This site asks a binder to satisfy charged side chains, exposed backbone and nonpolar patches all at once. It lies on a DUF3024 domain-containing protein from Verrucomicrobiota, where strands bearing arginine and glutamate are bordered by loops with proline, leucine and phenylalanine.

Target sequence: MAFTEEEVERILEVLEDEFWSKRRPPLHLRNKVREGQRIENQAVELYFERPAFRKPDTWIEESIVKIRYVRKTNRWKLYWMRADLKWHGYVPYPEAESLSEALAVVQENEYGCFFG

The starting design is a helical minibinder of 69 residues: MNLTEDQASELMDELRDLVVNGDSPEAKARAREIAEMILEYSKTPEGREFLEYVHPNYDRFVMAALEGQ

Here is the predicted structure of the unmutated complex.
């Protein structure tokens, strides 16, 4: 079941207030990197974009996290992208009770899975 | 140790391609070589800041290359 318009609006507010306010790339790097997000399929994906070195008009996504909402349980599952370019469950903290809690886990980055 | 930001970016694009698509012993050797250069660059505050913002997935590609995938 897709997010409602109201849910998307709330998600966007939380992302801005609790994540991007702290992690948005500095303005002087805007030509080299920028933040991005995708809200679809009951998931929130967060990433950075950067120009490909040999094709500077082509922007590459560098994934941070995927946070999937499970409506039946009202829980948020965390995934990270490994070097195989596939999403893997985040074993140290596989579920959160809220989007805010999930974002706090990502910000802590305890094992370097989301940044690094 | 004296990579410029442009050199680091070029190497990171090559490393990513080699890790994801490279199958030959030559590709794996080049990936390891690049990974070691990026790892050294990341030890400086300036290099670490650049990589963490502009190439935020650098470490997983470095580690994949060093493990011999």
């Amino acid at each position: 079941m897709a997010f409602t318009e109201e849910e998307v609006e709330r998600i966007l507010e939380v992302l801005e207030d609790e994540f991007w306010s702290k992690r948005r790339p500095p303005l002087h790097l805007r030509n080299k990197v920028r933040e991005g997000q995708r809200i679809e399929n009951q998931a929130v994906e967060l990433y950075f974009e950067r120009p490909a070195f040999r094709k500077p008009d082509t922007w590459i996504e560098e994934s941070i996290v995927k946070i999937r909402y499970v409506r039946k349980t009202n829980r948020w599952k965390l995934y990270w992208m490994r070097a195989d370019l596939k999403w893997h469950g985040y074993v140290p903290y596989p579920e959160a009770e809220s989007l805010s809690e999930a974002l706090a886990v990502v910000q802590e980055n305890e094992y370097g899975c989301f940044f690094g | 140790m004296n990579l410029t930001e442009d050199q680091a970016s070029e190497l990171m694009d090559e490393l990513r391609d080699l890790v994801v698509n490279g199958d030959s012993p030559e590709a794996k050797a080049r990936a390891r070589e690049i990974a070691e250069m990026i790892l050294e660059y990341s030890k400086t505050p300036e290099g670490r800041e650049f990589l963490e913002y502009v190439h935020p997935n650098y470490d997983r590609f470095v580690m994949a290359a060093l493990e011999g995938q």

All structures and binding outcomes described here are computed predictions, not experimental measurements. Each step makes one or more substitutions in the reference, meaning the best design so far, and is compared with it. Substituted residues always belong to the binder, and target residues are identified as such.

Step 1 makes D59→E in helix 4, where the aspartate rests against target G116 and shares a backbone-to-backbone hydrogen bond with it. Predicted binding is essentially unchanged, and D59 stays. The glutamate keeps the same contacts, while binder D6 gains contact with target F53. A bond between main chains is probably indifferent to an extra methylene in the side chain.

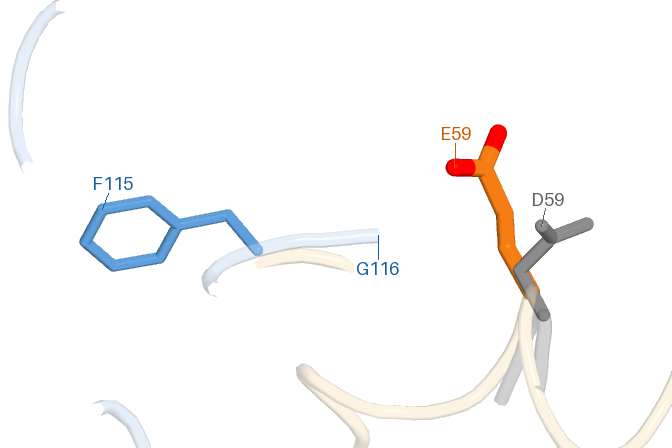
D59→E beside target F115 and G116, with the old side chain in gray, the new one in orange and target residues in blue. Here and below, any dashes link polar atoms that lie close in one sampled model; the text counts only contacts that most of the models share.

Step 2 combines D13→M + V54→N. In helix 1, D13 forms a salt bridge with target R50, and both touches target F53 and hydrogen-bonds to its backbone; V54, in helix 3, lies against target K32 and V33. The variant is predicted to bind much more weakly and is dropped. It cannot be placed reliably on the target. Losing the carboxylate that pairs with arginine is a plausible cause, as is making position 54 polar, but their effects cannot be separated.

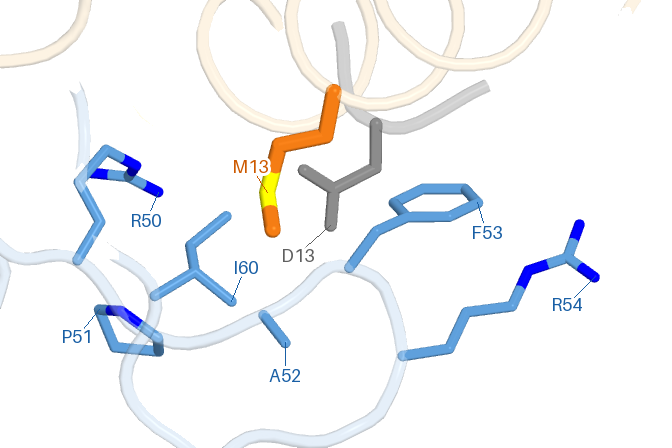
D13→M with target R50, F53 and their neighbours.

Step 3 introduces F61→Y in helix 4, where the phenyl ring meets target A83 and L85. The modelled interaction gets stronger, and this design becomes the reference. The tyrosine still touches target A83 and now lies against target E62, hydrogen-bonding to it. Binder N57 switches its backbone partner from target S63 to F114, and binder D6 reaches target F53. The hydroxyl may help in this setting, either directly or through the rearrangement around it.

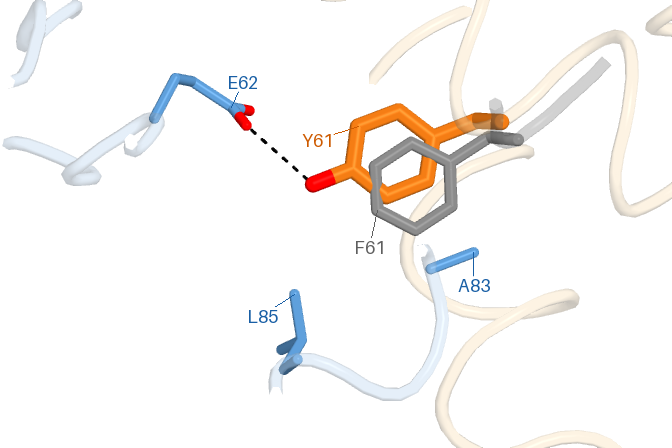
F61→Y among target E62, A83 and L85.

Step 4 pairs V19→T + R60→K. V19, in helix 1, only grazes target A83, whereas R60, in helix 4, lies along target M81, R82 and A83 and hydrogen-bonds to the target backbone at S63 and M81. The result is expected to be a weaker binder, so neither substitution is kept. The threonine remains peripheral. The lysine touches target W80 and bonds to the backbone of target M81 and C113, while hydrogen bonds around the binder's loop are reshuffled. Lysine may be a poor stand-in for the broad guanidinium group, although a cost from T19 is not excluded.

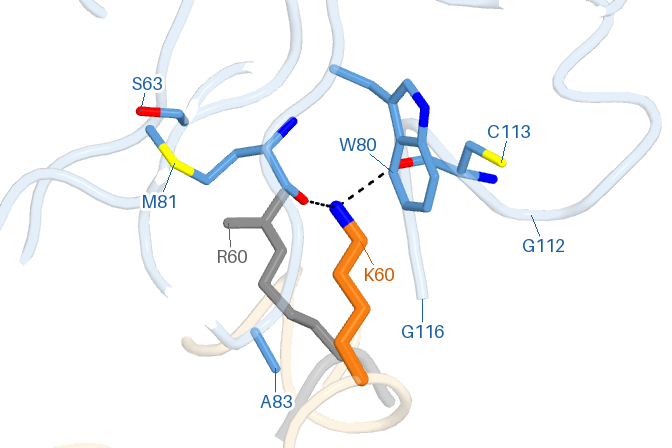
R60→K with target S63, W80, M81, A83 and C113.

Step 5 makes N57→V in the loop between helices 3 and 4. In the reference, the asparagine contacts target E62 and hydrogen-bonds to the backbone of target F114. The variant is predicted to bind much more tightly and takes over as the reference. Valine gives up that bond and sits against target E62 and F115. A compact nonpolar group probably suits the neighbouring aromatic residue, and it avoids the cost of stripping water from an amide.

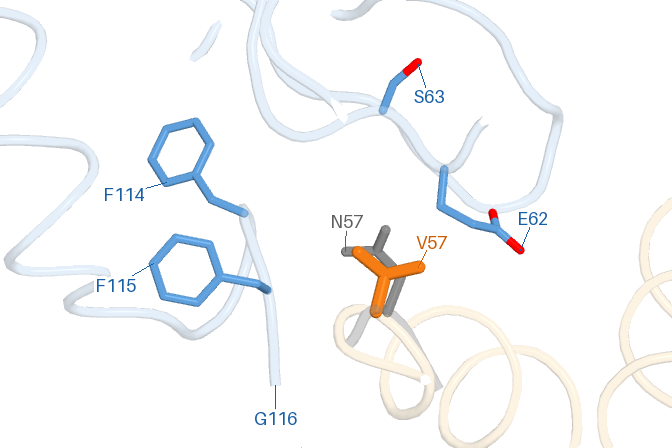
N57→V near target E62, F114 and F115.

Step 6 reverses a charge in helix 1 with E10→R, at a residue that leans on target F53. The modelled interaction holds steady, and E10 is retained. Arginine leans on the same ring, suggesting that this contact depends more on the side chain's hydrocarbon stem than on its charge.

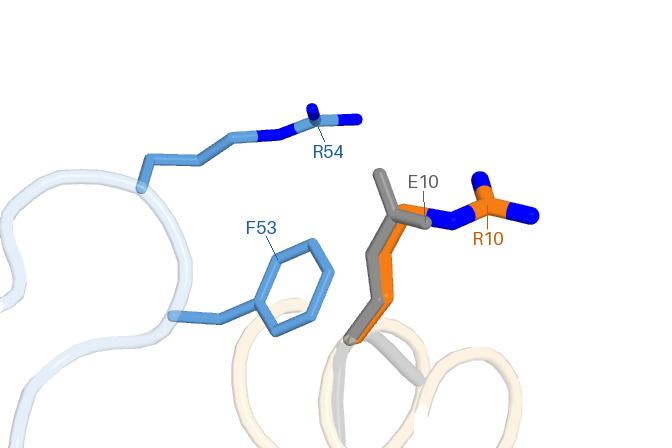
E10→R beside target F53 and R54.

Step 7 combines Y53→L + Y58→H. Y53, in helix 3, covers target P26 and L29; Y58, in helix 4, touches target G116 and shares a main-chain hydrogen bond with it. This design is expected to be a stronger binder, and both substitutions pass into the reference. The leucine keeps the same nonpolar partners, while the histidine preserves the old contacts and adds a hydrogen bond to the backbone of target G116. Either that bond or a better aliphatic fit could account for the gain.

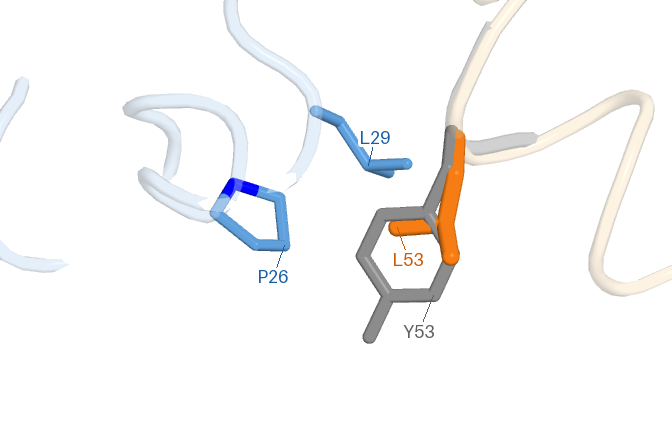
Y53→L against target P26 and L29.

Step 8 introduces H55→F at a loop residue that lies against target R50. There is no appreciable change in predicted binding, and the histidine stays. Phenylalanine contacts the same arginine, though binder D6 loses touch with target F53. A flat ring seems sufficient here, even without hydrogen-bonding atoms.

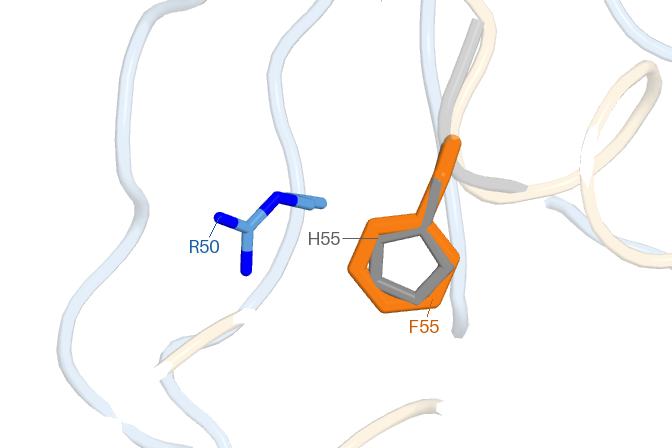
H55→F next to target R50.

Step 9 joins E10→Y + Y61→I. In the current reference, E10 touches target F53 and forms a salt bridge with target R54, while Y61 hydrogen-bonds to target E62 and contacts both it and target A83. The modelled interaction gets much weaker, and the pair is discarded. Y10 lies against target F53 and R54 without the salt bridge, and I61 scarcely reaches target E62. Other polar contacts shift, with losses including the salt bridge from binder E5 to target K32. Removing the ring at position 61 is a likely contributor, but this step does not isolate it.

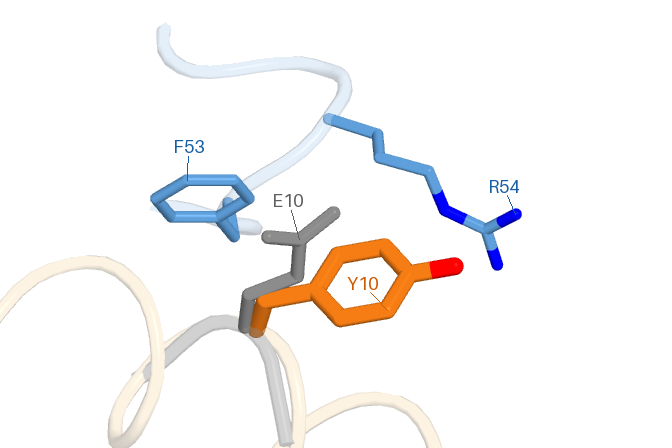
E10→Y beside target F53 and R54.

Step 10 makes V20→A + D59→I. V20, in helix 1, touches target L85, and D59 has its contact and main-chain bond with target G116. The variant is predicted to bind about as tightly as the reference, which stands. Both new residues keep these contacts, and binder R16 gains others with target E61, E62 and L85. Position 59 again appears to work through its backbone, and a small side chain seems adequate at position 20.

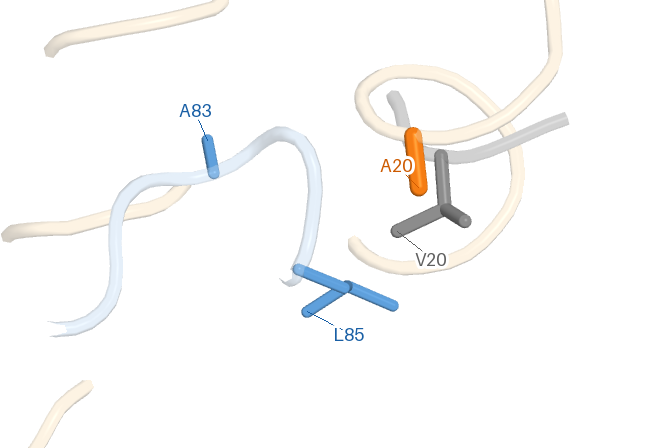
V20→A near target A83 and L85.

Step 11 introduces H55→R, replacing the ring that rests on target R50. A far weaker binder is expected, and H55 is kept. No dependable bound arrangement emerges, so the new contacts are unknown. Repulsion between the incoming arginine and target R50 is a reasonable inference, given that neutral phenylalanine is tolerated.

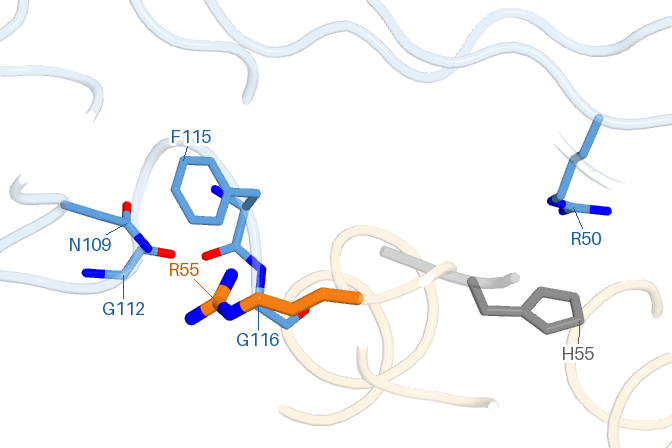
H55→R, with the variant laid onto the reference's pose, near target R50, N109, F115 and G116.

Step 12 makes Y61→H, at the tyrosine that bonds to target E62 and lies against it and target A83. The variant is predicted to bind more weakly and is set aside. Histidine retains only the contact with target A83, and binder V57 parts from target F115. The smaller, more polar ring probably fills this space less well.

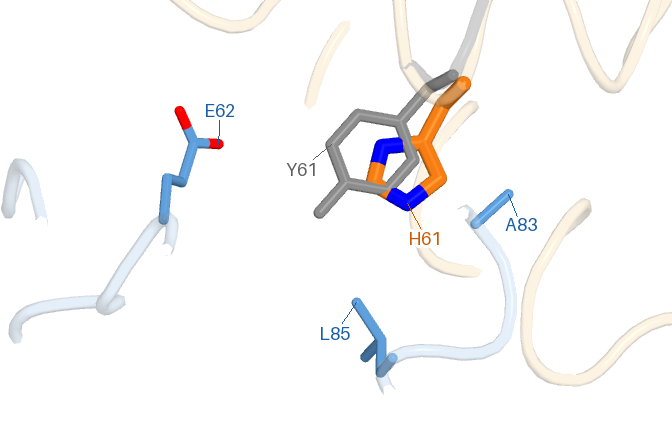
Y61→H among target E62, A83 and L85.

Step 13 combines V54→G + R60→K. V54 now only brushes target L29, K32, V33 and R50, while R60 runs along target M81 to A83 and bonds to the backbone of target S63 and M81. The modelled interaction weakens sharply, leaving the reference in place. The variant's position on the target is too uncertain to describe. The lysine may be costly, as suspected in step 4, and glycine may loosen helix 3, but neither can be blamed alone.

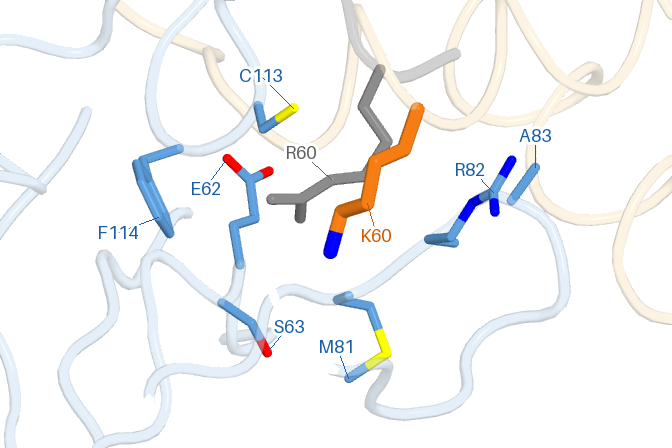
R60→K with target S63, M81, R82 and A83.

Step 14 makes V54→Q alone, at the same valine that skims target L29, K32, V33 and R50. This design is predicted to bind far more weakly and is not carried forward. The glutamine finds no stable partner, and the binder shifts on the target. Binder E5 and R16 lose their salt bridges to target K32 and E62, respectively, and R16 also leaves target I60. Despite its light contacts, a compact nonpolar residue here may be needed to seat the binder.

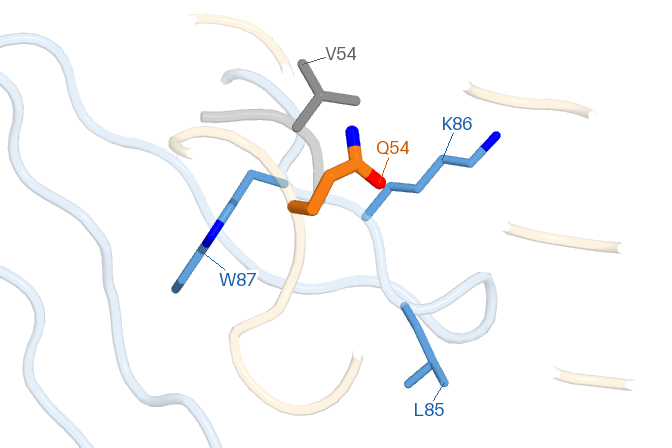
V54→Q, with the old binder laid onto the new pose, near target L85, K86 and W87.

Step 15 introduces Y61→F, removing the hydroxyl that bonds to target E62 from a ring that also meets target A83. Predicted binding stays about level, and the reference keeps its tyrosine. Phenylalanine settles against target A83 and L85. The hydrogen bond thus appears dispensable here, despite the result of step 3. The intervening substitutions, including nearby N57→V, may have changed its value, though the contacts do not settle this.

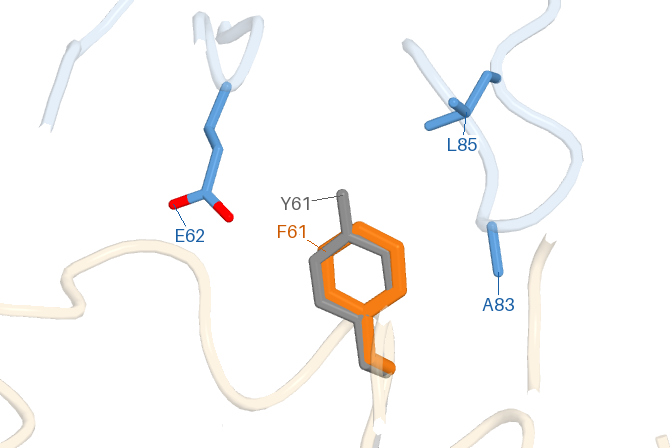
Y61→F among target E62, A83 and L85.

Step 16 makes L53→V, shortening the side chain that covers target P26 and L29. The variant is expected to be a comparable binder, and L53 remains. Valine reaches only target P26, which suggests that contact with target L29 adds little from this position.

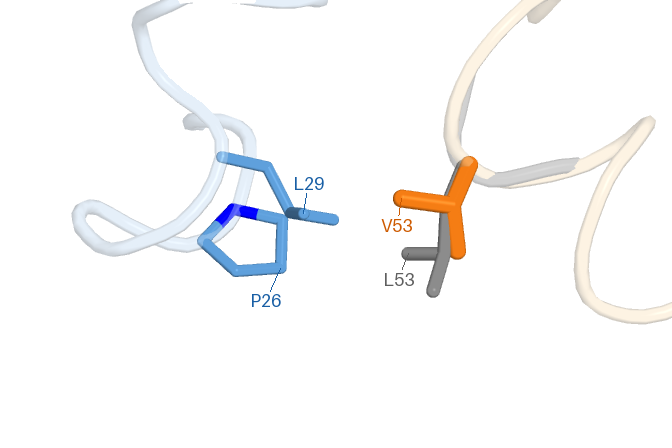
L53→V against target P26 and L29.

Step 17 introduces P56→M in the loop, where the proline nestles against target V33 and F48 and shares a main-chain hydrogen bond with target G116. The modelled interaction becomes far weaker, so the proline stays. No trustworthy placement of the variant is found. Proline's rigid ring probably shapes the loop and fits this spot in a way that long, flexible methionine cannot.

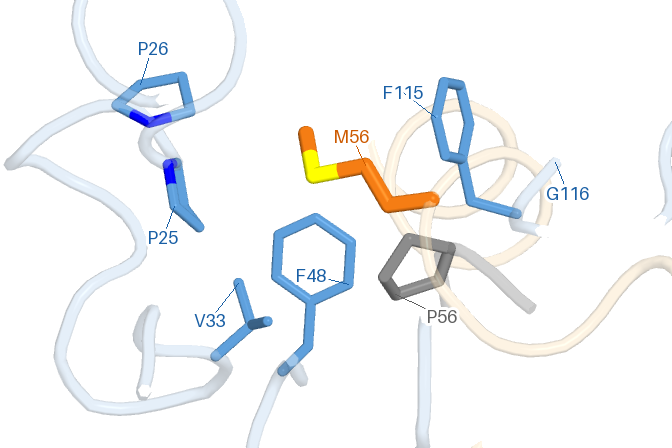
P56→M with target V33, F48, F115 and G116.

Step 18 makes H55→Y at the ring adjoining target R50. Predicted binding is much the same, and the substitution is not adopted. As with phenylalanine, the ring lies against the arginine and binder D6 loses contact with target F53. The position appears to accept aromatic side chains of differing polarity.

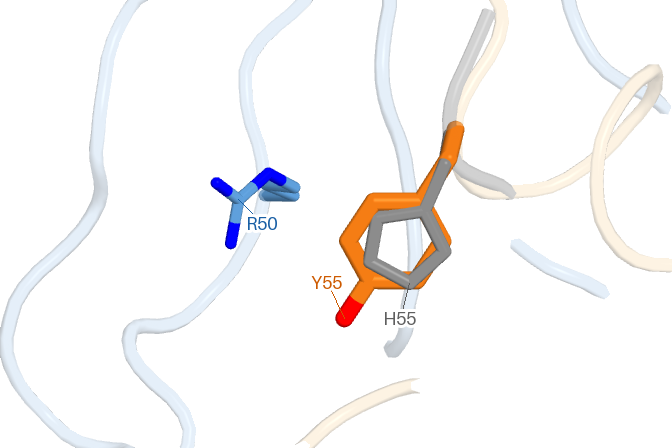
H55→Y next to target R50.

The best design overall is the reference established in step 7. It carries Y53→L + N57→V + Y58→H + F61→Y and is predicted to bind much more tightly than the starting design.

Final sequence: MNLTEDQASELMDELRDLVVNGDSPEAKARAREIAEMILEYSKTPEGREFLELVHPVHDRYVMAALEGQ

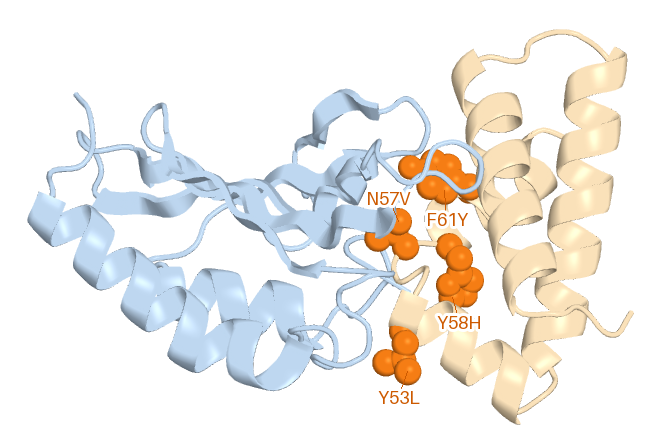
The whole final complex, with the target in pale blue, the binder in pale orange and the side chains that differ from the start as orange spheres.

Against this target, the predictions favor an interface centred on the binder's loop and the start of helix 4. They favor an aromatic ring at position 55 against target R50, proline at 56 against target V33 and F48, and valine at 57 against target E62 and F115, the last giving the largest predicted gain. Binder positions 56, 58 and 59 hold target G116 through their backbones. Arginine appears preferable at 60, along target M81 to A83, although it is only ever replaced alongside another residue. Position 61 is best served by tyrosine or phenylalanine beside target A83.

Around this centre, the predictions favor valine at binder position 54 and accept leucine or valine at 53. In helix 1, the best design pairs binder E5, D13 and R16 with target K32, R50 and E62, though these salt bridges are not tested individually. Binder positions 10, 20 and 59 leave room for variation. The models disfavor arginine at 55, polar amides at 54, methionine in place of the loop proline and smaller side chains at 61. On the weaker evidence of paired substitutions, they also argue against glycine at 54 and loss of the carboxylate at 13.